Side-chain changes in a nanobody against a carrier domain-containing protein

Target, a carrier domain-containing protein or possibly one domain of it: MTSTDLAAEIHEYIVATFLDGEDGEDLTHDYDLIASGVIDSLGLVRMVSHIGRLYELPVDDLDFGPDDFRSIAAITAFIGANSRALAA

Starting nanobody, with residues numbered sequentially along the chain: QVQLVESGGGSVQAGGSLRLSCAASGQTRGIWLMGWFRQAPGKEREGVAALITGFGMTYYADSVKGRFTVSLDNAKNTVYLQMNSLKPEDTALYYCAAGRLSDDMSYGGDDYDYWGQGTQVTVSA

Structure prediction before any mutation:
């Protein structure tokens, strides 16, 4: 899986989950999802849970914070660096 | 495998303050949510305040905003609820609760896996 394919998957997830399926054409990969209010505190935790299961991230043992989930680019990089499912 | 022990409840006059404590022990790794709930006689249990431990983010019910403060002492695995400007309607049994990470996590009671026994708060007019 390329980083472009992963970023597209994350974009689709955010649109479906946090934008109620609305078209996210203005949602760039550097757009600040937390400051903008797209993702609130529970949304962050739910996304960590979802992504952790889907990409096999050891989230209880990793050292990370809200900044790692602030944008699509950040989320994609975090997954790429830590995913057991993608490290084949 | 997580134990929660509340303390700090009691009786106080309206306008007074109390600080509740919730000491967590056991397998606390992977606890992402700690919250305070209350239940008055004849009412449903309601969420009062919560803290997302991994990110330090807090939530308050509208009825307590500006009067109550939730905080965490990581070294002691202890969550506090500072209750100021108490009103008779704050009279309730207060519960500490803790939750592990989940996809549909909420500040409501459905995602809390562990509960304390409760501590009584009574506010006299």
């Amino acid at each position: 899986m390329t980083s472009t394919d992963l970023a597209a998957e994350i974009h689709e997830y955010i649109v479906a989950t946090f934008l109620d399926g609305e078209d996210g054409e203005d949602l760039t990969h550097d757009y600040d999802l937390i400051a903008s209010g797209v993702i609130d505190s529970l949304g962050l935790v739910r996304m960590v849970s979802h992504i952790g299961r889907l990409y096999e991230l050891p989230v209880d043992d990793l050292d990370f914070g809200p900044d790692d989930f602030r944008s699509i680019a950040a989320i994609t990089a975090f997954i790429g660096a830590n995913s057991r499912a993608l490290a084949a | 495998q997580v134990q929660l022990v509340e303390s700090g409840g009691g009786s106080v006059q309206a306008g007074g303050s109390l600080r509740l404590s919730c000491a967590a022990s056991g397998q606390t790794r992977g606890i992402w949510l700690m919250g305070w709930f209350r239940q008055a006689p004849g009412k449903e249990r309601e969420g009062v305040a919560a803290l997302i431990t991994g990110f330090g983010m807090t939530y308050y019910a509208d009825s307590v905003k500006g009067r109550f403060t939730v905080s965490l002492d990581n070294a002691k695995n202890t969550v506090y609820l500072q209750m100021n400007s108490l009103k008779p309607e704050d009279t309730a049994l207060y519960y500490c609760a803790a939750g592990r990470l989940s996809d549909d996590m909420s500040y409501g009671g459905d995602d809390y896996d562990y509960w304390g026994q409760g501590t009584q708060v009574t506010v006299s007019a």

Binding was never measured, and every structure and effect described here was predicted by computer.

The first step changed the binder's Arg29 to His in CDR1 and Leu101 to Phe in CDR3. What this produced was much weaker predicted binding than that of the starting design, which remained the template. Arg29 had formed a salt bridge with the target's Asp61, and Leu101 had packed against its Val45, Val48 and Ser49. The variant had no reliable placement on the target. Histidine is shorter and mostly uncharged, and phenylalanine is bulkier than leucine, so either could have been responsible.

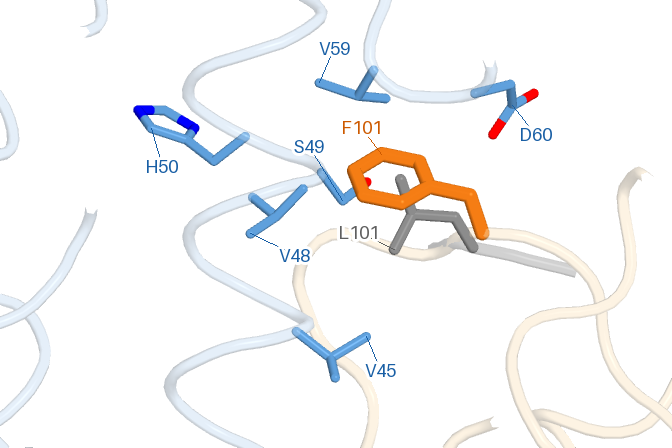
Leu101 to Phe near target Val45, Val48 and Ser49, overlaid on the template's pose, with the old side chain gray, the new one orange and the target's residues blue. Throughout, dashed lines are the polar contacts of just the one model drawn; the text follows the consensus of the predictions, so the two can differ.

With Phe55 to Trp in CDR2, and Asp103 to Gln and Asp104 to Trp in CDR3, the modelled association seemed to deteriorate. Phe55 had lain against the target's Leu44, Val48, Phe64, Gly65 and Pro66. Asp103 had hydrogen-bonded to the target's Ser49 and His50 backbone and paired with its Arg53, while Asp104 only grazed its Arg46. No trustworthy complex emerged, leaving the larger rings and the lost charges as possible causes.

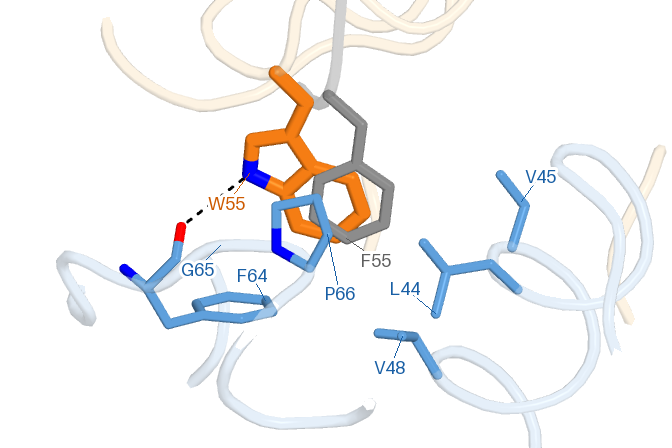
Phe55 to Trp beside target Leu44, Val48, Phe64 and Pro66.

Carrying Trp32 to His in CDR1 and Ser106 to Phe in CDR3, the nanobody was predicted to be a far weaker binder than the template. Trp32 had packed on the target's Val48 and Phe64 and hydrogen-bonded to its Asp60, whereas Ser106 only brushed its Leu42 and Arg46. Histidine offers less nonpolar surface than tryptophan, but the variant's position was too uncertain to show which change mattered.

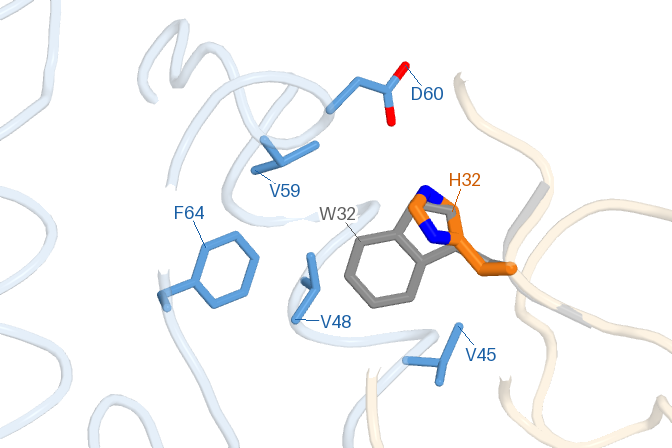
Trp32 to His near target Val48, Asp60 and Phe64, overlaid on the template's pose.

The next step tried Asp103 to Trp alone, and what it produced was much weaker computed binding. No dependable binding mode remained. A small carboxylate suits the polar patch at the target's Ser49, His50 and Arg53, and a large, uncharged indole presumably could neither replace the salt bridge nor fit as well.

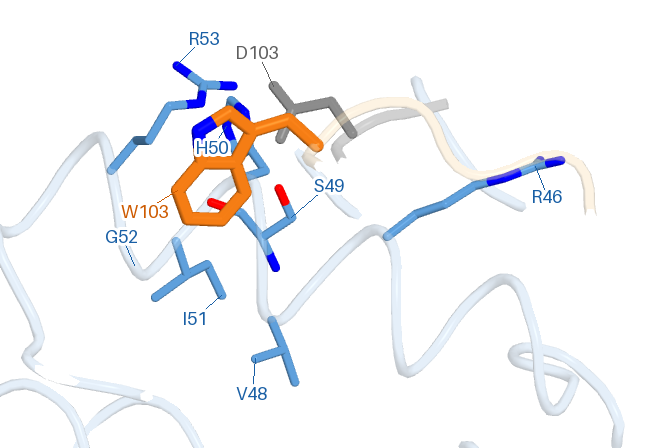
Asp103 to Trp near target Ser49, His50 and Arg53, overlaid on the template's pose.

With Gly30 to Lys in CDR1, the predicted association seemed to improve, and this variant became the template. Lysine, like glycine, made only glancing contact with the target's Asp60, though the binder's Trp32 now also packed on the target's Val59. A positive charge near the acidic target loop may have helped, as may a less flexible CDR1, but no new salt bridge appeared.

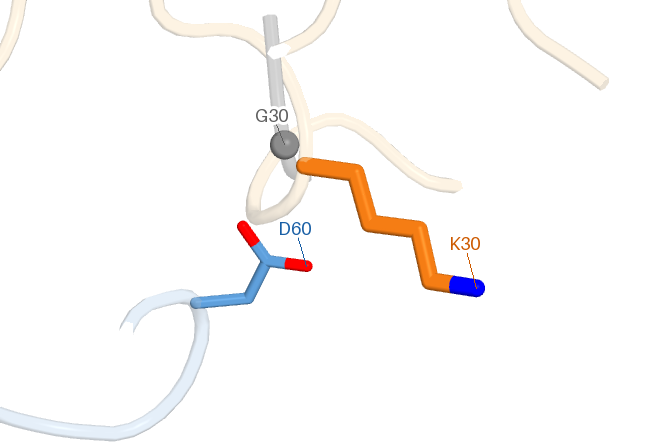
Gly30 to Lys beside target Asp60.

Carrying Tyr107 to Met in CDR3, the nanobody was expected to be a much weaker binder than the new template. Tyrosine had hydrogen-bonded to the target's Ser41 and packed on its Leu42, and the variant could not be placed with confidence. Methionine has neither the hydroxyl nor the flat ring, and both losses may have counted.

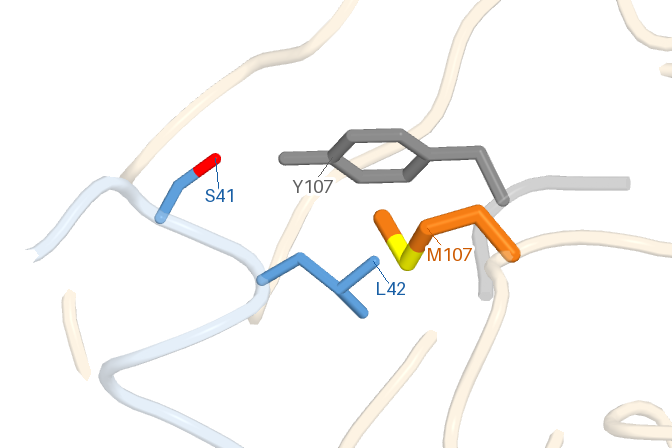
Tyr107 to Met beside target Ser41 and Leu42.

What Gly54 to Lys in CDR2, Asp103 to Asn and Asp104 to Trp together produced was far weaker predicted binding. The complex was left undefined. Gly54 and Asp104 had been marginal, near the target's Phe64 and Arg46 respectively. Asparagine has aspartate's shape without its charge, so losing the pairing with the target's Arg53 was a plausible cause, though not an isolated one.

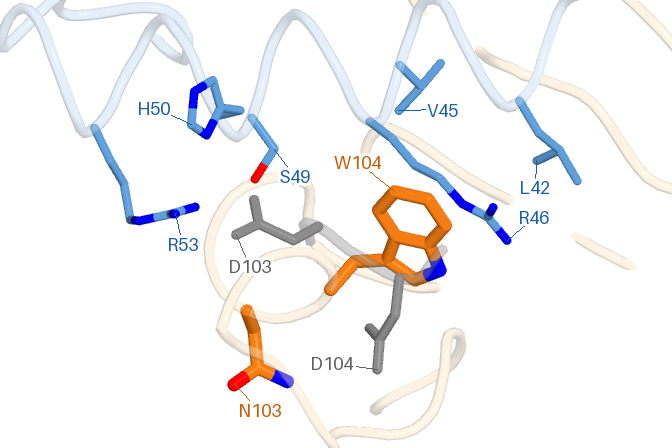
Asp103 to Asn and Asp104 to Trp near target Arg46, Ser49, His50 and Arg53, overlaid on the template's pose.

With Asp103 to Glu alone, the modelled association seemed to deteriorate. Glutamate kept the salt bridge to the target's Arg53 and the backbone hydrogen bond to its Ser49. It exchanged aspartate's other bonds, to Ser49 and the His50 backbone, for packing on both residues and a bond to the His50 side chain. The binder's Leu101 also reached the target's Val59. Keeping the charge apparently preserved the binding mode, but the longer side chain may have fitted this template less well.

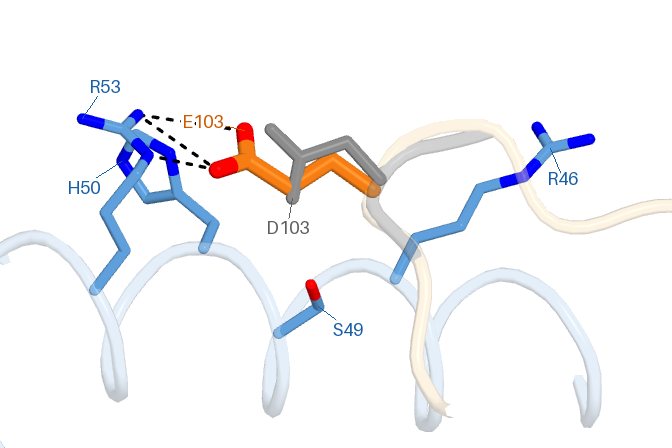
Asp103 to Glu beside target Ser49, His50 and Arg53.

Carrying Asp103 to Trp and Tyr107 to Pro, the nanobody was predicted to be a far weaker binder than the template. It had no credible position on the target. Tryptophan at 103 had already been damaging alone, so little could be learned about proline, which would remove the ring facing the target's Leu42 and constrain CDR3.

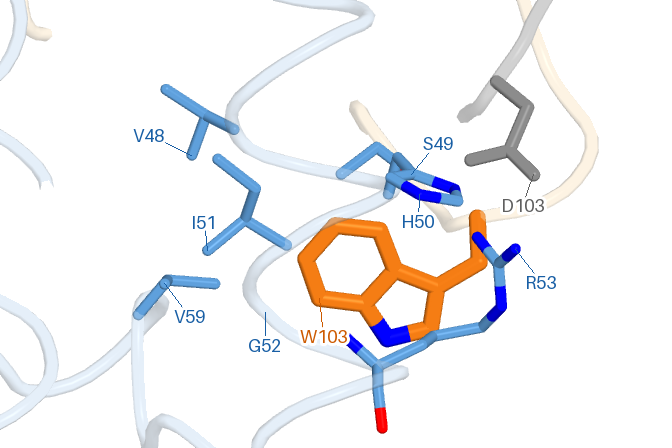
Asp103 to Trp near target Ser49, His50 and Arg53, overlaid on the template's pose.

The next step returned Lys30 to Gly and added Asp103 to Gly and Tyr107 to Ile. What these produced was much weaker computed binding, with no reliable complex. They undid an earlier gain and removed the side chains that had bonded to the target's Arg53 and Ser41, so the loss could not be apportioned.

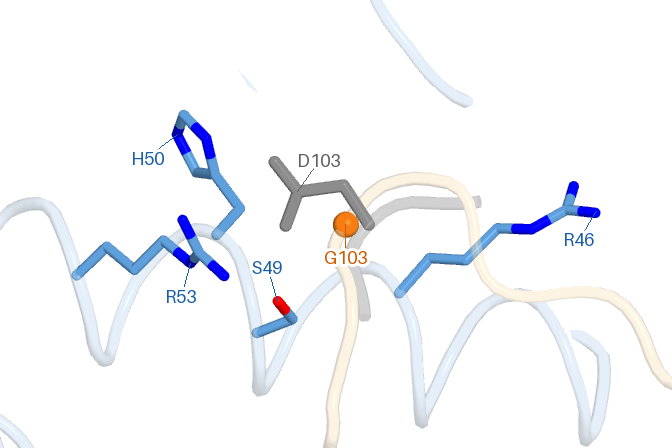
Asp103 to Gly beside target Arg46, Ser49, His50 and Arg53.

With Gly54 to Arg and Gly99 to Ala, the predicted association seemed to improve greatly, and both changes joined Lys30 in the template. Where glycine had only skimmed the target's Phe64, arginine hydrogen-bonded to the backbone of its Val59 and Asp60. A long side chain tipped with hydrogen-bond donors is well suited to reaching a loop's carbonyls. The binder's Phe55 also gained packing on the target's Val45. Position 99, in CDR3, made no lasting contact before or after, but alanine may have steadied that loop, so arginine could not take sole credit.

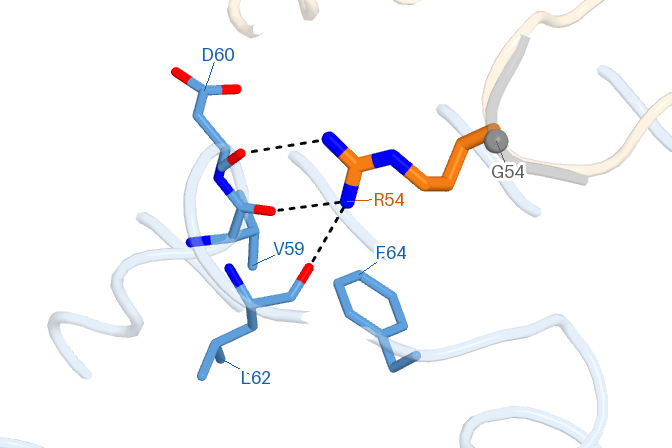
Gly54 to Arg beside target Val59, Asp60, Leu62 and Phe64.

Carrying Lys30 to Arg, Ser102 to Thr and Ser106 to Asp, the nanobody was predicted to bind about as well as the template, which was retained. All three positions stayed peripheral: Arg30 near the target's Asp60, Thr102 near its Arg46 and Ser49, and Asp106 near its Leu42 and Arg46. Placing opposite charges close together had created no steady salt bridge.

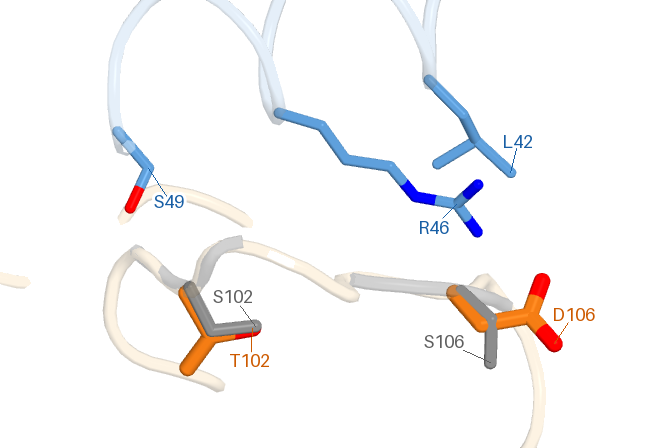
Ser102 to Thr and Ser106 to Asp beside target Leu42, Arg46 and Ser49.

What Leu101 to Phe and Ser106 to Thr produced was far weaker modelled binding. Phenylalanine still packed on the target's Val45 and Ser49 but lost its Val48, while position 106 remained marginal. The binder's Asp103 lost its backbone-mediated bonds to the target's Ser49 and His50. Its Phe55 left the target's Val45 and met Phe69, and its Trp32 and Arg54 gained the target's Val45 and Phe64 respectively. This rearrangement suggested that the ring was too bulky for leucine's place, although it was never tested alone.

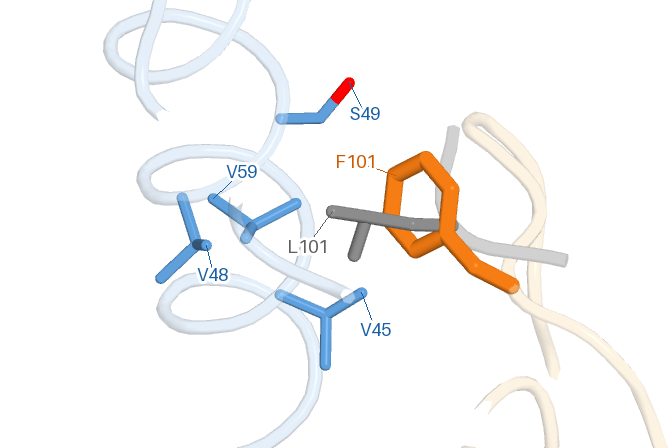
Leu101 to Phe beside target Val45, Val48, Ser49 and Val59.

With Arg29 to Ile and Tyr107 to Gly, the computed association seemed to deteriorate. Isoleucine could not form the salt bridge to the target's Asp61, and glycine lost the bond to its Ser41 and most contact with its Leu42. The binder's Leu33 now packed on that leucine, while its Phe55 lost the target's Val45. Polar links at both edges of the site had gone, and either might have explained the decline.

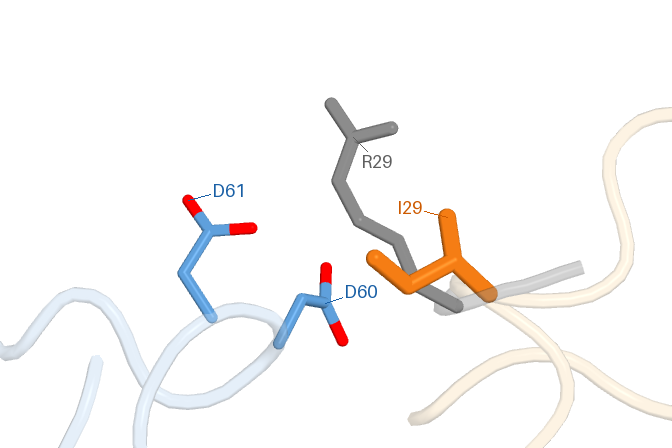
Arg29 to Ile beside target Asp60 and Asp61.

Carrying Asp103 to Glu, Asp104 to Gln and Asp111 to Ser, all in CDR3, the nanobody was predicted to be a stronger binder than the template, and it took that role. Glu103 again paired with the target's Arg53, packed on its Ser49 and His50, and hydrogen-bonded to both. Gln104 only grazed the target's Arg46, Ser111 made no persistent contact, and the binder's Tyr107 lost its bond to the target's Ser41. These contacts did not explain the gain. Glutamate alone had been unfavorable earlier, so the newer template or the removal of two negative charges may have made the difference.

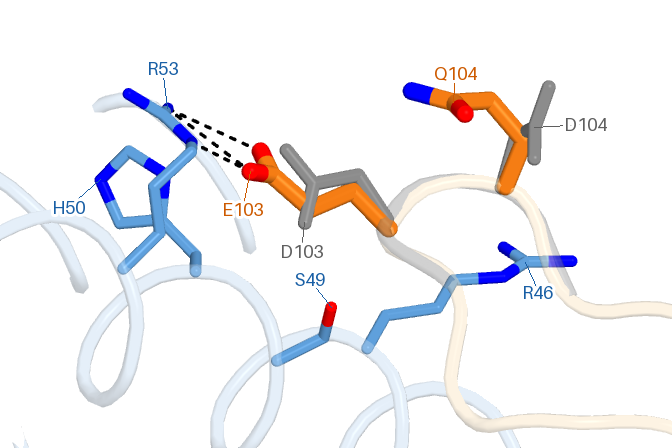
Asp103 to Glu and Asp104 to Gln beside target Arg46, Ser49, His50 and Arg53.

Tyr107 to Met was then tried on this template, and what it produced was weaker predicted binding. Methionine still packed on the target's Leu42, as the binder's Met105 now did, and the binder's Tyr59 bonded to the target's Ser41. However, the binder's Phe55 lost the target's Val48, and its Met57 lost the target's Leu44. Since Tyr107 had already given up its hydrogen bond, its ring probably mattered in itself, perhaps by helping to seat CDR2.

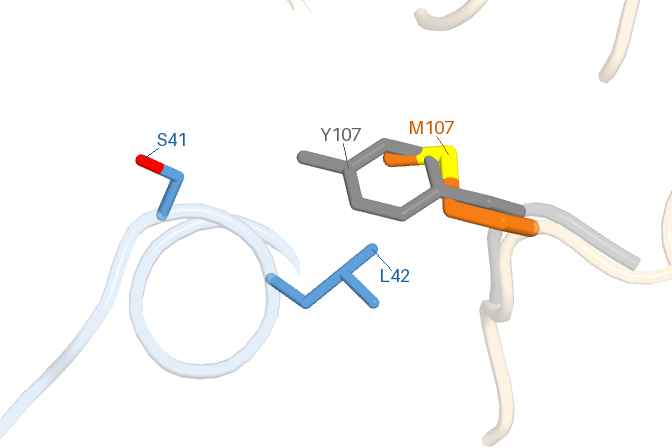
Tyr107 to Met beside target Ser41 and Leu42.

With Gln104 to Trp, the modelled association seemed to deteriorate. Both residues made only fleeting contact with the target's Arg46, so the contacts offered no explanation. The large ring found no new surface to pack against.

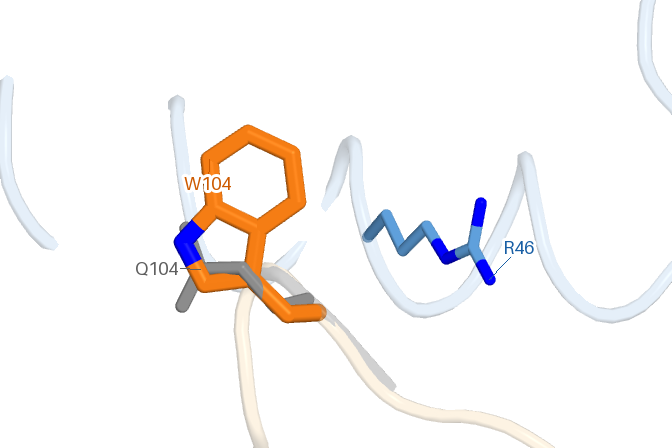
Gln104 to Trp beside target Arg46.

Carrying Met57 to Leu in CDR2 and Tyr107 to Ile, the nanobody was expected to be a weaker binder than the template. Ile107 kept the packing on the target's Leu42, but Leu57 held only its Ser41, losing Leu44 and Pro66. The binder's Phe55 also lost the target's Val48 and Phe64. Branched leucine may have lacked methionine's reach, although replacing Tyr107 had loosened CDR2 before.

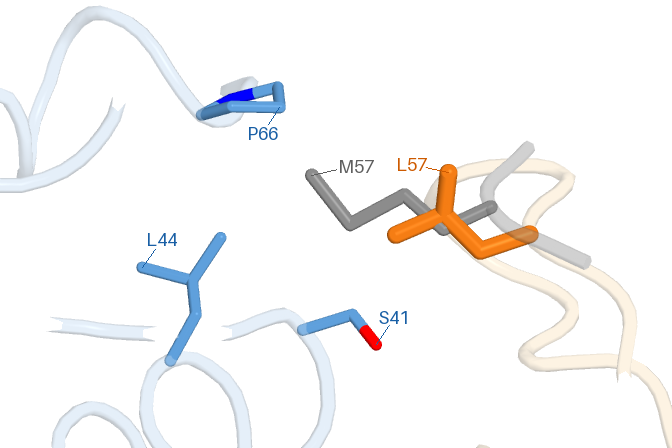
Met57 to Leu beside target Ser41, Leu44 and Pro66.

The best design therefore carried Gly30 to Lys, Gly54 to Arg, Gly99 to Ala, Asp103 to Glu, Asp104 to Gln and Asp111 to Ser. It was predicted to bind far better than the starting design, with a confidently modelled interface.

Final nanobody: QVQLVESGGGSVQAGGSLRLSCAASGQTRKIWLMGWFRQAPGKEREGVAALITRFGMTYYADSVKGRFTVSLDNAKNTVYLQMNSLKPEDTALYYCAAARLSEQMSYGGDSYDYWGQGTQVTVSA

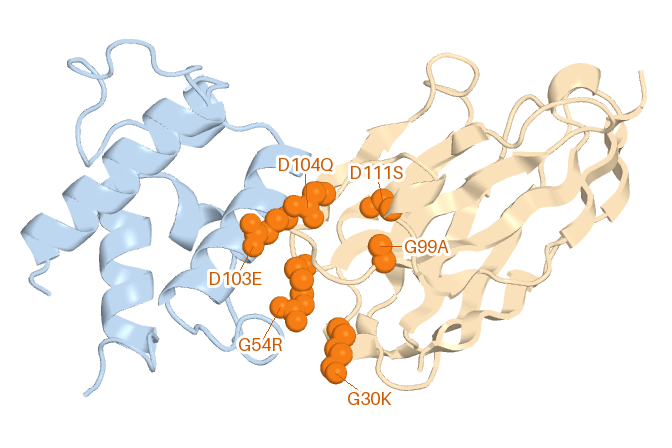
The whole final complex, with the target pale blue, the binder pale orange and the side chains that differ from the start as orange spheres.

Overall, the predictions favored a closely fitted nonpolar center. The binder's Trp32, Ile52, Phe55, Met57, Leu101 and Met105 covered the target surface formed by Leu44, Val45, Val48, Val59, Phe64 and Pro66, with aromatic Tyr107 on its Leu42. Around this center they favored complementary polar groups: Arg29 facing the target's Asp61, Arg54 bonding to the backbone of its Val59 and Asp60, and a basic residue at 30 nearby. At 103 they favored a carboxylate facing the target's Ser49, His50 and Arg53, with the choice of Asp or Glu depending on context. They disfavored an uncharged residue at 103, replacement of Tyr107 and tryptophan at 104. On less certain evidence from combined changes, they also disfavored larger side chains at 55 and 101 and shorter ones at 29, 32 and 57.